Antibody Fv design against a HicA family toxin

The target was a HicA family addiction module toxin from the Terrabacteria group.

Target sequence: MAQRPKRATGRQLVRALERLGWRVDRTKGSHHIMRHPEFRRTTLSIPVHGNQALPIGTLMNILKDAQVDVERFNELV

Starting Fv, with heavy and light chains each numbered sequentially: VH: EVQLLESGGGLVQPGGSLRLSCAASGFTFSSYAMTWVRQAPGKGLEWVSAISDGGDYTYYADSVKGRFTISRDNSKNTLYLQMNSLRAEDTAVYYCAKLPGLTPAIWGQGTMVTVSS VL: QSVLTQPPSASGTPGQSVSISCSGTYSNPGRIGINWYQQVPGTAPKLLIYADDERPSGVPDRFSGSKSATSAFLAIGGLQSEDDADYYCSTYDINRLATLFGGGTKLTVL

A model of the two together, with the target as the first chain:
Amino acid sequence: MAQRPKRATGRQLVRALERLGWRVDRTKGSHHIMRHPEFRRTTLSIPVHGNQALPIGTLMNILKDAQVDVERFNELV
Amino acid sequence: EVQLLESGGGLVQPGGSLRLSCAASGFTFSSYAMTWVRQAPGKGLEWVSAISDGGDYTYYADSVKGRFTISRDNSKNTLYLQMNSLRAEDTAVYYCAKLPGLTPAIWGQGTMVTVSS
Amino acid sequence: QSVLTQPPSASGTPGQSVSISCSGTYSNPGRIGINWYQQVPGTAPKLLIYADDERPSGVPDRFSGSKSATSAFLAIGGLQSEDDADYYCSTYDINRLATLFGGGTKLTVL
């Protein structure tokens, strides 16, 4: 059963990913660049624009790259 | 010297309870998620439960969900597993572990739990 | 259910090379790090390979890991009698902070 992700800002997404062990490595412009020790070959680029929610397509792509299920994400937001 | 040391195993009847402890030393315990892995005699390794570094999130294998509770006390560098409603199929050596990432995996020596009439 | 499948046994003679496979259901194994553990009976598992092909300090270079699109492999070159042990592949499920293990391979050194 596919869930839809809750609406989230970039800041909320960064916080959810941090709870799963992703860590901000650096900031580049409005993007937070994140790494995870278990996924050495993957970095994520999270746009953070104040209280503006991420477009759903952007959110879904980031969750896919982070290997985080929508259901798990919704529990962490 | 990095070490994990399990204790609290023993013989218990079906339906009984045990609490396992795992004392950590030689690394910053509060920085890592921790896990319990078990191995029934002559069988393979089975993940049982995990807990986040701050203790806010806990996860369980379906086989133990509702019966086992993982917890941690970061001020004492100790991981716990409360096991209730024990069954014969829970008979195993229980290991606590910090699993690999950028730092090497750390495993304890294990503590034996036997569930038998 | 385990999502990682290993042959239940393997064998070789001293000096030979052996390869142990680990098959998964994950669609993108290149993004998921595969770890390998050695377990001598009666002892805790020992990490041999992590992140598909990395060796921790102290692991001999005759142990190597590799990965294809659907499978990972542990290769043991120059087989020695102390390599007689059980071998497990594992992967990490970030959604549960969980290590998922293969069923294990009993390696016999004849």
């Amino acid at each position: 059963m596919a869930q839809r992700p809750k609406r989230a800002t970039g800041r909320q997404l960064v916080r959810a990913l941090e709870r799963l062990g992703w860590r901000v490595d650096r900031t580049k412009g409005s993007h937070h660049i994140m790494r995870h020790p278990e996924f050495r070959r993957t970095t994520l680029s999270i746009p953070v624009h104040g209280n503006q929610a991420l477009p759903i397509g952007t959110l879904m792509n980031i969750l896919k790259d982070a290997q985080v299920d929508v259901e798990r994400f919704n529990e962490l937001v | 010297e990095v070490q994990l040391l399990e204790s609290g195993g023993g013989l218990v009847q079906p339906g009984g309870s045990l609490r396992l402890s795992c004392a950590a030393s030689g690394f910053t315990f509060s920085s890592y998620a921790m896990t319990w892995v078990r191995q029934a005699p002559g069988k393979g390794l089975e993940w049982v439960s995990a807990i986040s570094d701050g203790g806010d999130y806990t996860y369980y294998a379906d086989s133990v969900k509702g019966r086992f509770t993982i917890s941690r006390d970061n001020s004492k560098n100790t991981l716990y597993l409360q096991m209730n409603s024990l069954r014969a199929e829970d008979t195993a050596v229980y290991y606590c572990a910090k699993l690999p990432g950028l730092t090497p995996a750390i495993w304890g020596q294990g503590t034996m739990v036997t569930v038998s009439s | 259910q385990s999502v990682l499948t290993q042959p239940p046994s393997a064998s070789g003679t001293p000096g030979q090379s052996v390869s142990i496979s680990c098959s998964g259901t994950y669609s993108n194994p290149g993004r998921i790090g595969i770890n390998w553990y050695q377990q001598v009976p009666g002892t805790a598992p020992k990490l041999l390979i992590y992140a598909d092909d990395e060796r921790p300090s102290g692991v001999p270079d005759r142990f190597s890991g590799s990965k294809s699109a659907t499978s990972a492999f542990l290769a043991i070159g120059g087989l020695q009698s102390e390599d007689d042990a059980d071998y497990y592949c594992s992967t990490y499920d970030i959604n549960r902070l969980a290590t998922l293990f293969g069923g294990g391979t009993k390696l016999t050194v004849l």

All structures and outcomes here are computed predictions, with no experimental measurements behind them.

1. Light Ile94Met was a far poorer predicted binder than the starting design, which remained the incumbent. At this CDR-L3 position, both side chains lay against target Leu20, Trp22, His36, Phe39 and Gln67, so the contacts alone did not explain the drop. Perhaps branched isoleucine fitted this largely hydrophobic patch better than flexible methionine.

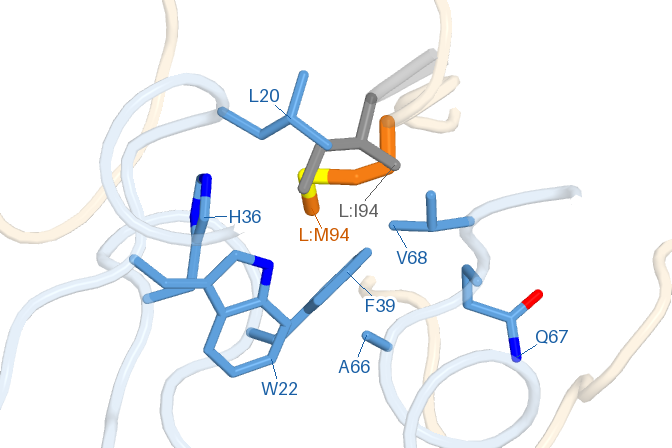
Light Ile94Met, with the old side chain gray, the new one orange, and target residues including Leu20, Trp22 and Phe39 blue. The close-ups each come from a single predicted structure, whose polar contacts are dashed; only those that persist from model to model count as bonds in the text.

2. Heavy Pro100Ala + heavy Gly101Leu + light Ile94Phe + light Asn95Gln was predicted to weaken binding and was dropped. The Fv docked differently: heavy Leu101 took over target Leu20, His36 and Phe39, while light Phe94 moved to target Gly21 and Arg23. Light Gln95 lost the asparagine's hydrogen bonds to target Gln67, Asp69 and Arg72, and heavy position 100 stayed marginal. No single change could be blamed.

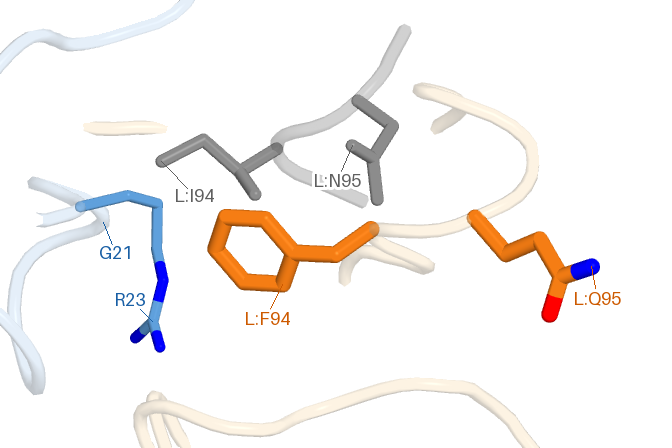
Light Ile94Phe + light Asn95Gln near target Gly21 and Arg23, with the old binder overlaid on the new pose.

3. Light Gly33Asn was predicted to strengthen binding and became the incumbent. The CDR-L1 glycine had only grazed target Glu38, whereas asparagine hydrogen-bonded to that residue's backbone. A short amide probably helped by anchoring to an exposed stretch of loop. Elsewhere, light Tyr50 gained contact with target Arg40.

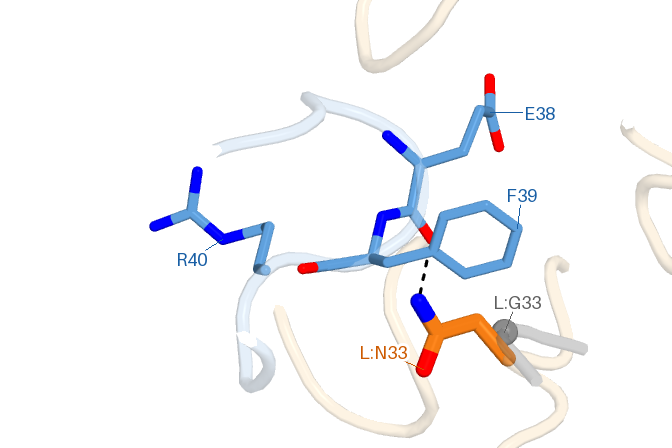
Light Gly33Asn beside target Glu38, Phe39 and Arg40.

4. With heavy Pro100Lys + light Arg31Tyr + light Tyr92Asn + light Leu97Trp, computed binding went down sharply, and the incumbent stood. The pose shifted, light position 31 lost its salt bridge to target Asp65, and heavy Lys100 gave up most of the proline's contact with target His36 and Glu38. Light Asn92 traded aromatic packing for a hydrogen bond to target Glu38. New contacts between light Trp97 and target Leu20 apparently could not compensate.

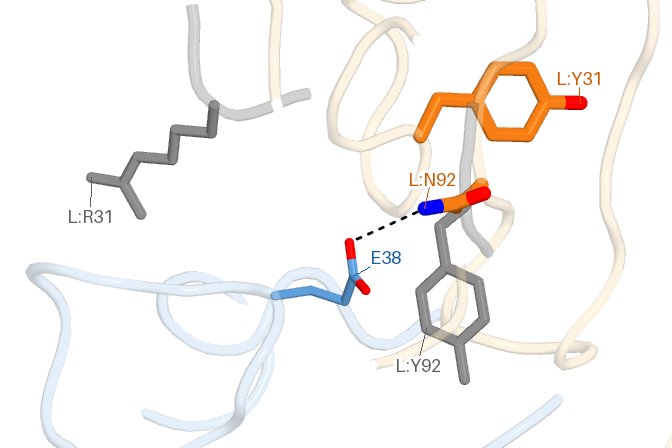
Light Arg31Tyr + light Tyr92Asn with target Glu38, the old binder superposed on the new pose.

5. Light Arg31Lys + light Ile32Pro + light Tyr92Phe + light Leu97Met gave a better predicted binder, and all four changes were carried forward. Light Lys31 kept the salt bridge to target Asp65 and, like light Pro32, now touched target Phe39. Light Phe92 added target His36 to the ring's existing partners, Glu38 and Phe39, while light Met97 settled against target Leu20. Fuller nonpolar packing was a plausible cause, though the credit belonged to the set.

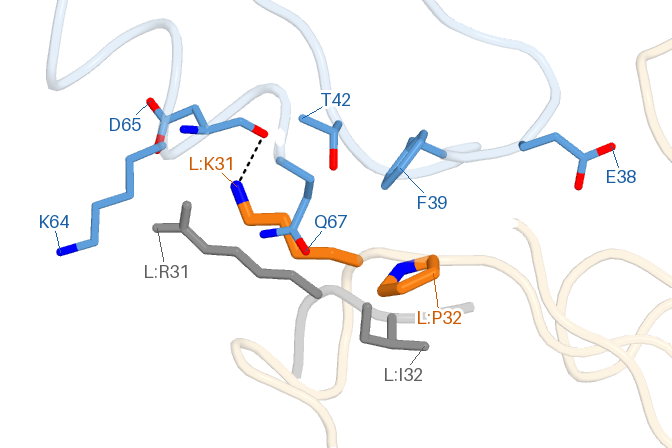
Light Arg31Lys + light Ile32Pro among target residues including Phe39, Asp65 and Gln67.

6. Heavy Leu102Glu was predicted to be beneficial and joined the incumbent. In CDR-H3, leucine had rested on target Glu38 and hydrogen-bonded to it through its own backbone; glutamate lay against target Pro37 instead. No salt bridge appeared, and heavy-chain contacts with target Arg19 were lost, so the contacts left the gain unexplained.

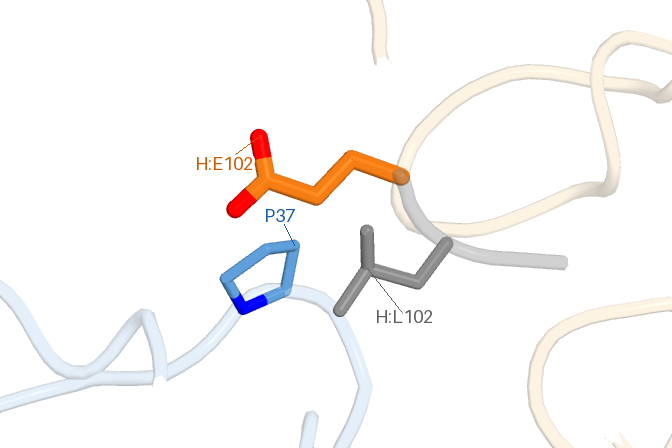
Heavy Leu102Glu beside target Pro37, with the old binder overlaid on the new pose.

7. Light Ile34Val was predicted to be neutral and was not kept. Neither residue made lasting contact with the target, so trimming a carbon from this CDR-L1 side chain probably mattered little to the interface.

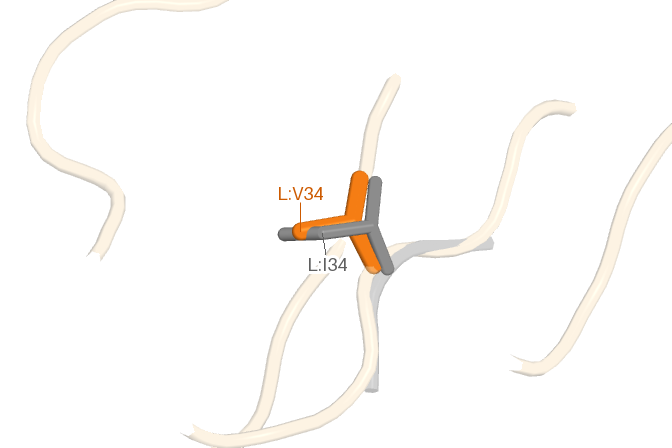
Light Ile34Val, with no target residue near enough to draw.

8. Heavy Gly101Tyr + light Asn28Gln + light Phe92Glu + light Met97Asp was expected to hurt badly and was discarded. The variant could not be placed reliably, leaving its contacts unknown. In the incumbent, light Phe92 had covered target His36, Glu38 and Phe39, and light Met97 had met target Leu20. Carboxylates would plausibly be costly to bury there, though the other two changes may also have contributed.

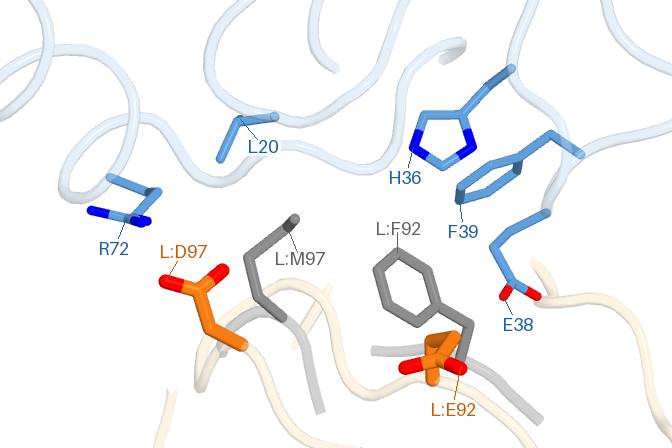
Light Phe92Glu + light Met97Asp, laid onto the earlier pose near target Leu20, His36, Glu38 and Phe39.

9. Light Asn33Gln was a poorer predicted binder, so asparagine stayed. It had hydrogen-bonded to the backbone of target Pro37 and Arg40 and paired main chain to main chain with target Glu38. Glutamine touched target Phe39 but retained only the Arg40 bond, and the salt bridge from light Lys31 disappeared. The extra methylene seemed to put the amide out of register with the loop.

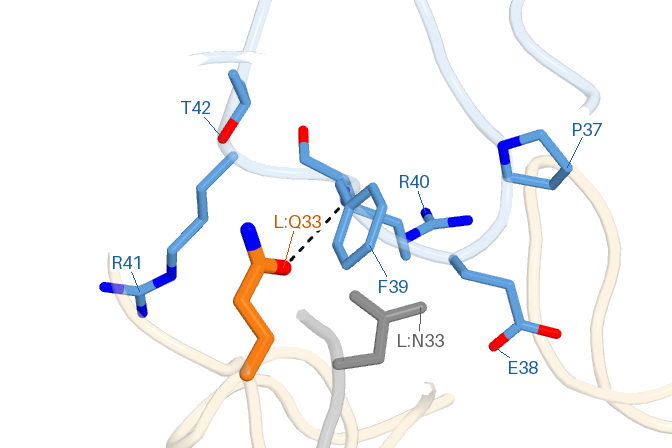
Light Asn33Gln alongside target residues Pro37 through Thr42.

10. Light Phe92Ser was predicted to weaken binding greatly and was rejected. Serine hydrogen-bonded to target Glu38 but no longer reached target His36 or Phe39. Nearby, light Ile94 gained target His36 while losing Trp22 and Val68. This single change suggested that the ring both covered the target loop and helped position CDR-L3.

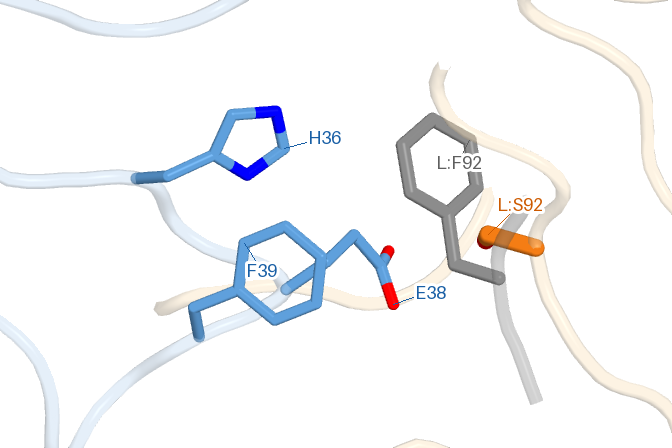
Light Phe92Ser with target His36, Glu38 and Phe39.

11. Heavy Tyr57Asn left computed binding about level, and the incumbent stood. This CDR-H2 tyrosine had hydrogen-bonded to target Arg19 in the starting design but by now only brushed it. Asparagine made no stable contact, and there was apparently little left to lose.

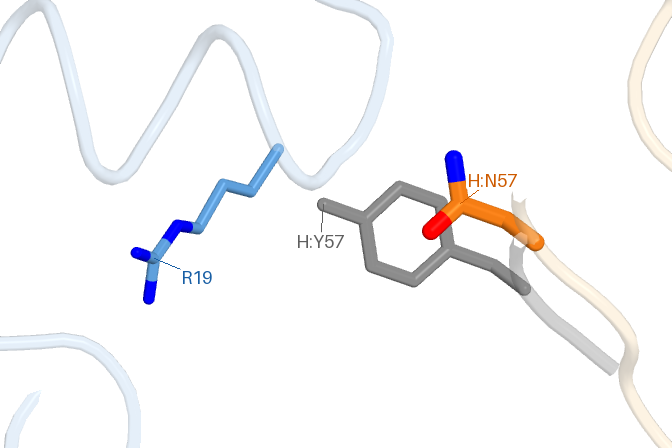
Heavy Tyr57Asn near target Arg19.

12. Light Asn28Trp was expected neither to help nor to hurt, and was not adopted. The asparagine had used its backbone to hydrogen-bond to target Gln67, which tryptophan merely skimmed. The large ring seemed to find no useful surface at this edge of CDR-L1.

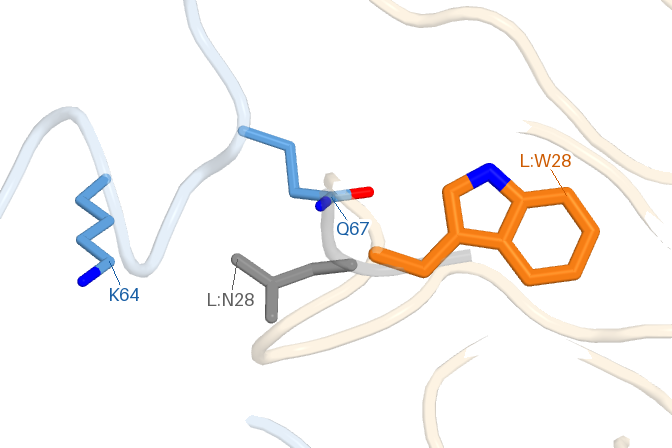
Light Asn28Trp near target Lys64 and Gln67.

13. Light Pro32Leu was predicted to be deleterious, so proline remained. Proline had nestled against target Phe39 and Gln67, whereas leucine hardly reached the latter. Neighbouring light Asn33 also lost its hydrogen bonds to target Pro37 and Glu38, suggesting that the rigid ring had held CDR-L1 in a productive shape.

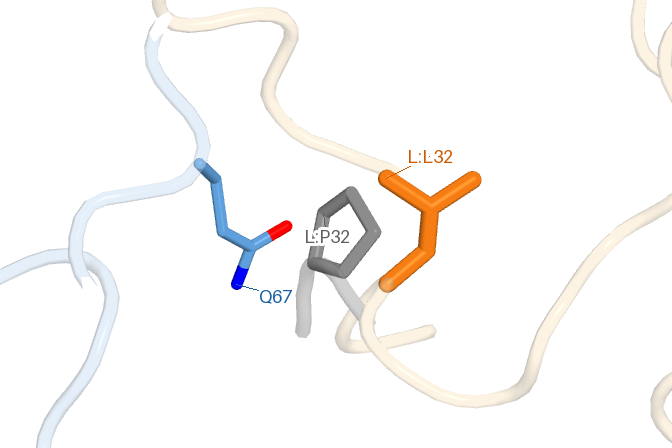
Light Pro32Leu near target Gln67, with the old binder superposed on the new pose.

14. Light Asn33His + light Glu54Leu + light Phe92Thr + light Ile94Val made a far poorer predicted binder and was dropped. No trustworthy pose emerged. The changes removed the amide that gripped the target backbone, an acid paired with target Arg40, the ring over target His36 and Phe39, and some bulk against target Leu20 and Trp22. Any of these losses could have mattered.

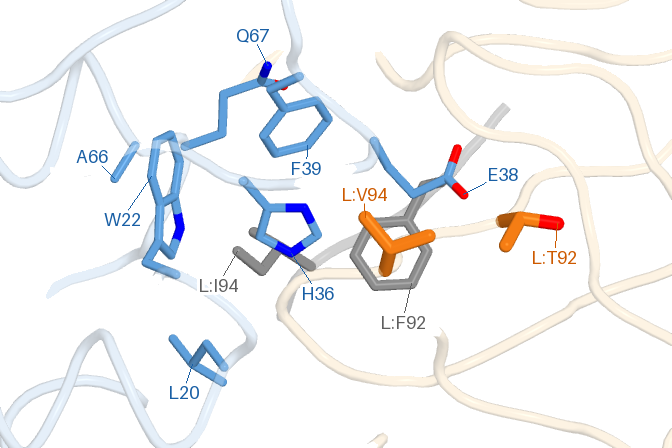
Light Ile94Val + light Phe92Thr with target residues including Leu20, Trp22, His36 and Phe39.

15. With light Asn28Thr, computed binding was essentially unchanged, and the incumbent was retained. The backbone hydrogen bond to target Gln67 vanished with nothing in its place. Together with the tryptophan variant, this implied that the bond contributed little.

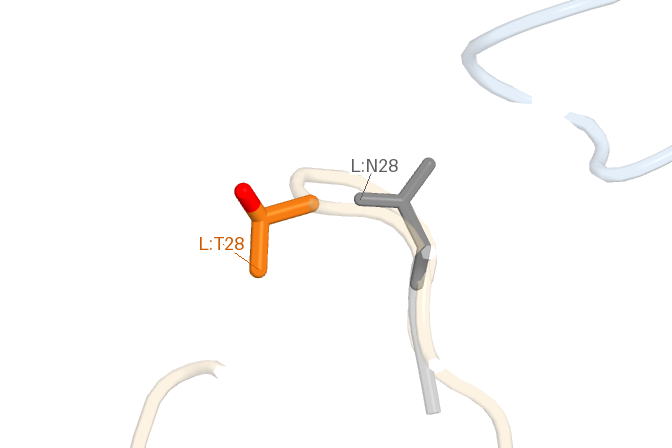
Light Asn28Thr, with the old binder overlaid on the new pose and no target residue close enough to show.

16. Heavy Glu102Met was predicted to be neutral, so glutamate stayed. Contact moved from target Pro37 back to Glu38, to which heavy Met102 and Thr103 both made hydrogen bonds through their backbones. Since an uncharged residue did about as well, the earlier gain over leucine probably did not depend on charge.

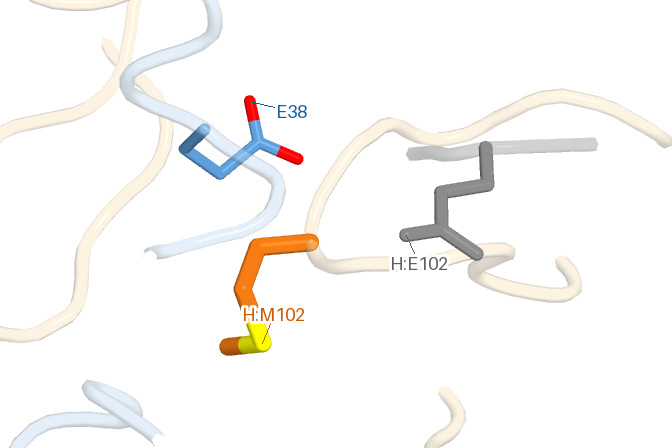
Heavy Glu102Met beside target Glu38, with the old binder laid onto the new pose.

17. Light Asp52Asn was predicted to be strongly deleterious and was rejected. The CDR-L2 aspartate had formed a salt bridge with target Arg41, while the similarly sized amide held no lasting contact. Light Lys31, Pro32 and Asn33 also lost interactions with target Asp65, Phe39 and Pro37, respectively. The charge pair therefore seemed to steady the wider interface.

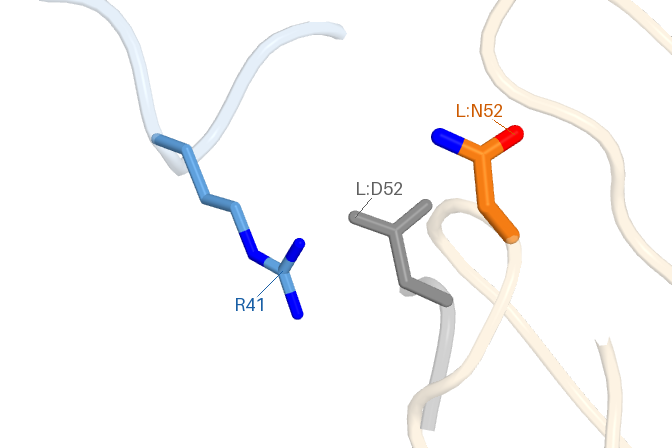
Light Asp52Asn near target Arg41.

The best design overall was variant 6, a far better predicted binder than the start, with a confidently modelled interface. It carried heavy Leu102Glu + light Arg31Lys + light Ile32Pro + light Gly33Asn + light Tyr92Phe + light Leu97Met.

Final Fv: VH: EVQLLESGGGLVQPGGSLRLSCAASGFTFSSYAMTWVRQAPGKGLEWVSAISDGGDYTYYADSVKGRFTISRDNSKNTLYLQMNSLRAEDTAVYYCAKLPGETPAIWGQGTMVTVSS VL: QSVLTQPPSASGTPGQSVSISCSGTYSNPGKPNINWYQQVPGTAPKLLIYADDERPSGVPDRFSGSKSATSAFLAIGGLQSEDDADYYCSTFDINRMATLFGGGTKLTVL

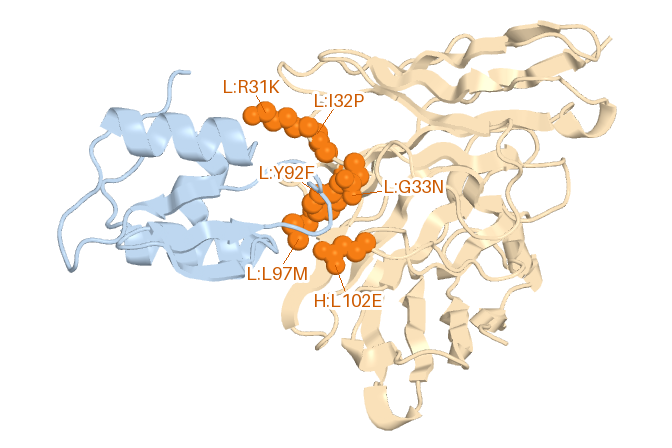
The whole final complex, with the target pale blue, the binder pale orange and side chains that differ from the start as orange spheres.

Against this target, the predictions favored an interface carried mainly by the light chain. In CDR-L3, that meant branched Ile94 against target Leu20, Trp22 and Phe39, and aromatic Phe92 over target His36, Glu38 and Phe39. In CDR-L1, it meant rigid Pro32 followed by Asn33, a short amide able to hydrogen-bond along the target's Pro37 to Arg40 backbone. In CDR-L2, it meant acids facing target Arg40 and Arg41, with the direct evidence coming from light Asp52.

Light Lys31 at target Asp65, light Asn95 at target Asp69 and light Met97 at target Leu20 belonged to the favored design, but none was tested alone. Heavy position 102 did better with glutamate than leucine and accepted methionine, while light 28, light 34 and heavy 57 tolerated the changes tried. The predictions argued against neutralizing light Asp52, making light 92 small and polar, lengthening light Asn33, or putting leucine at light 32 or methionine at light 94.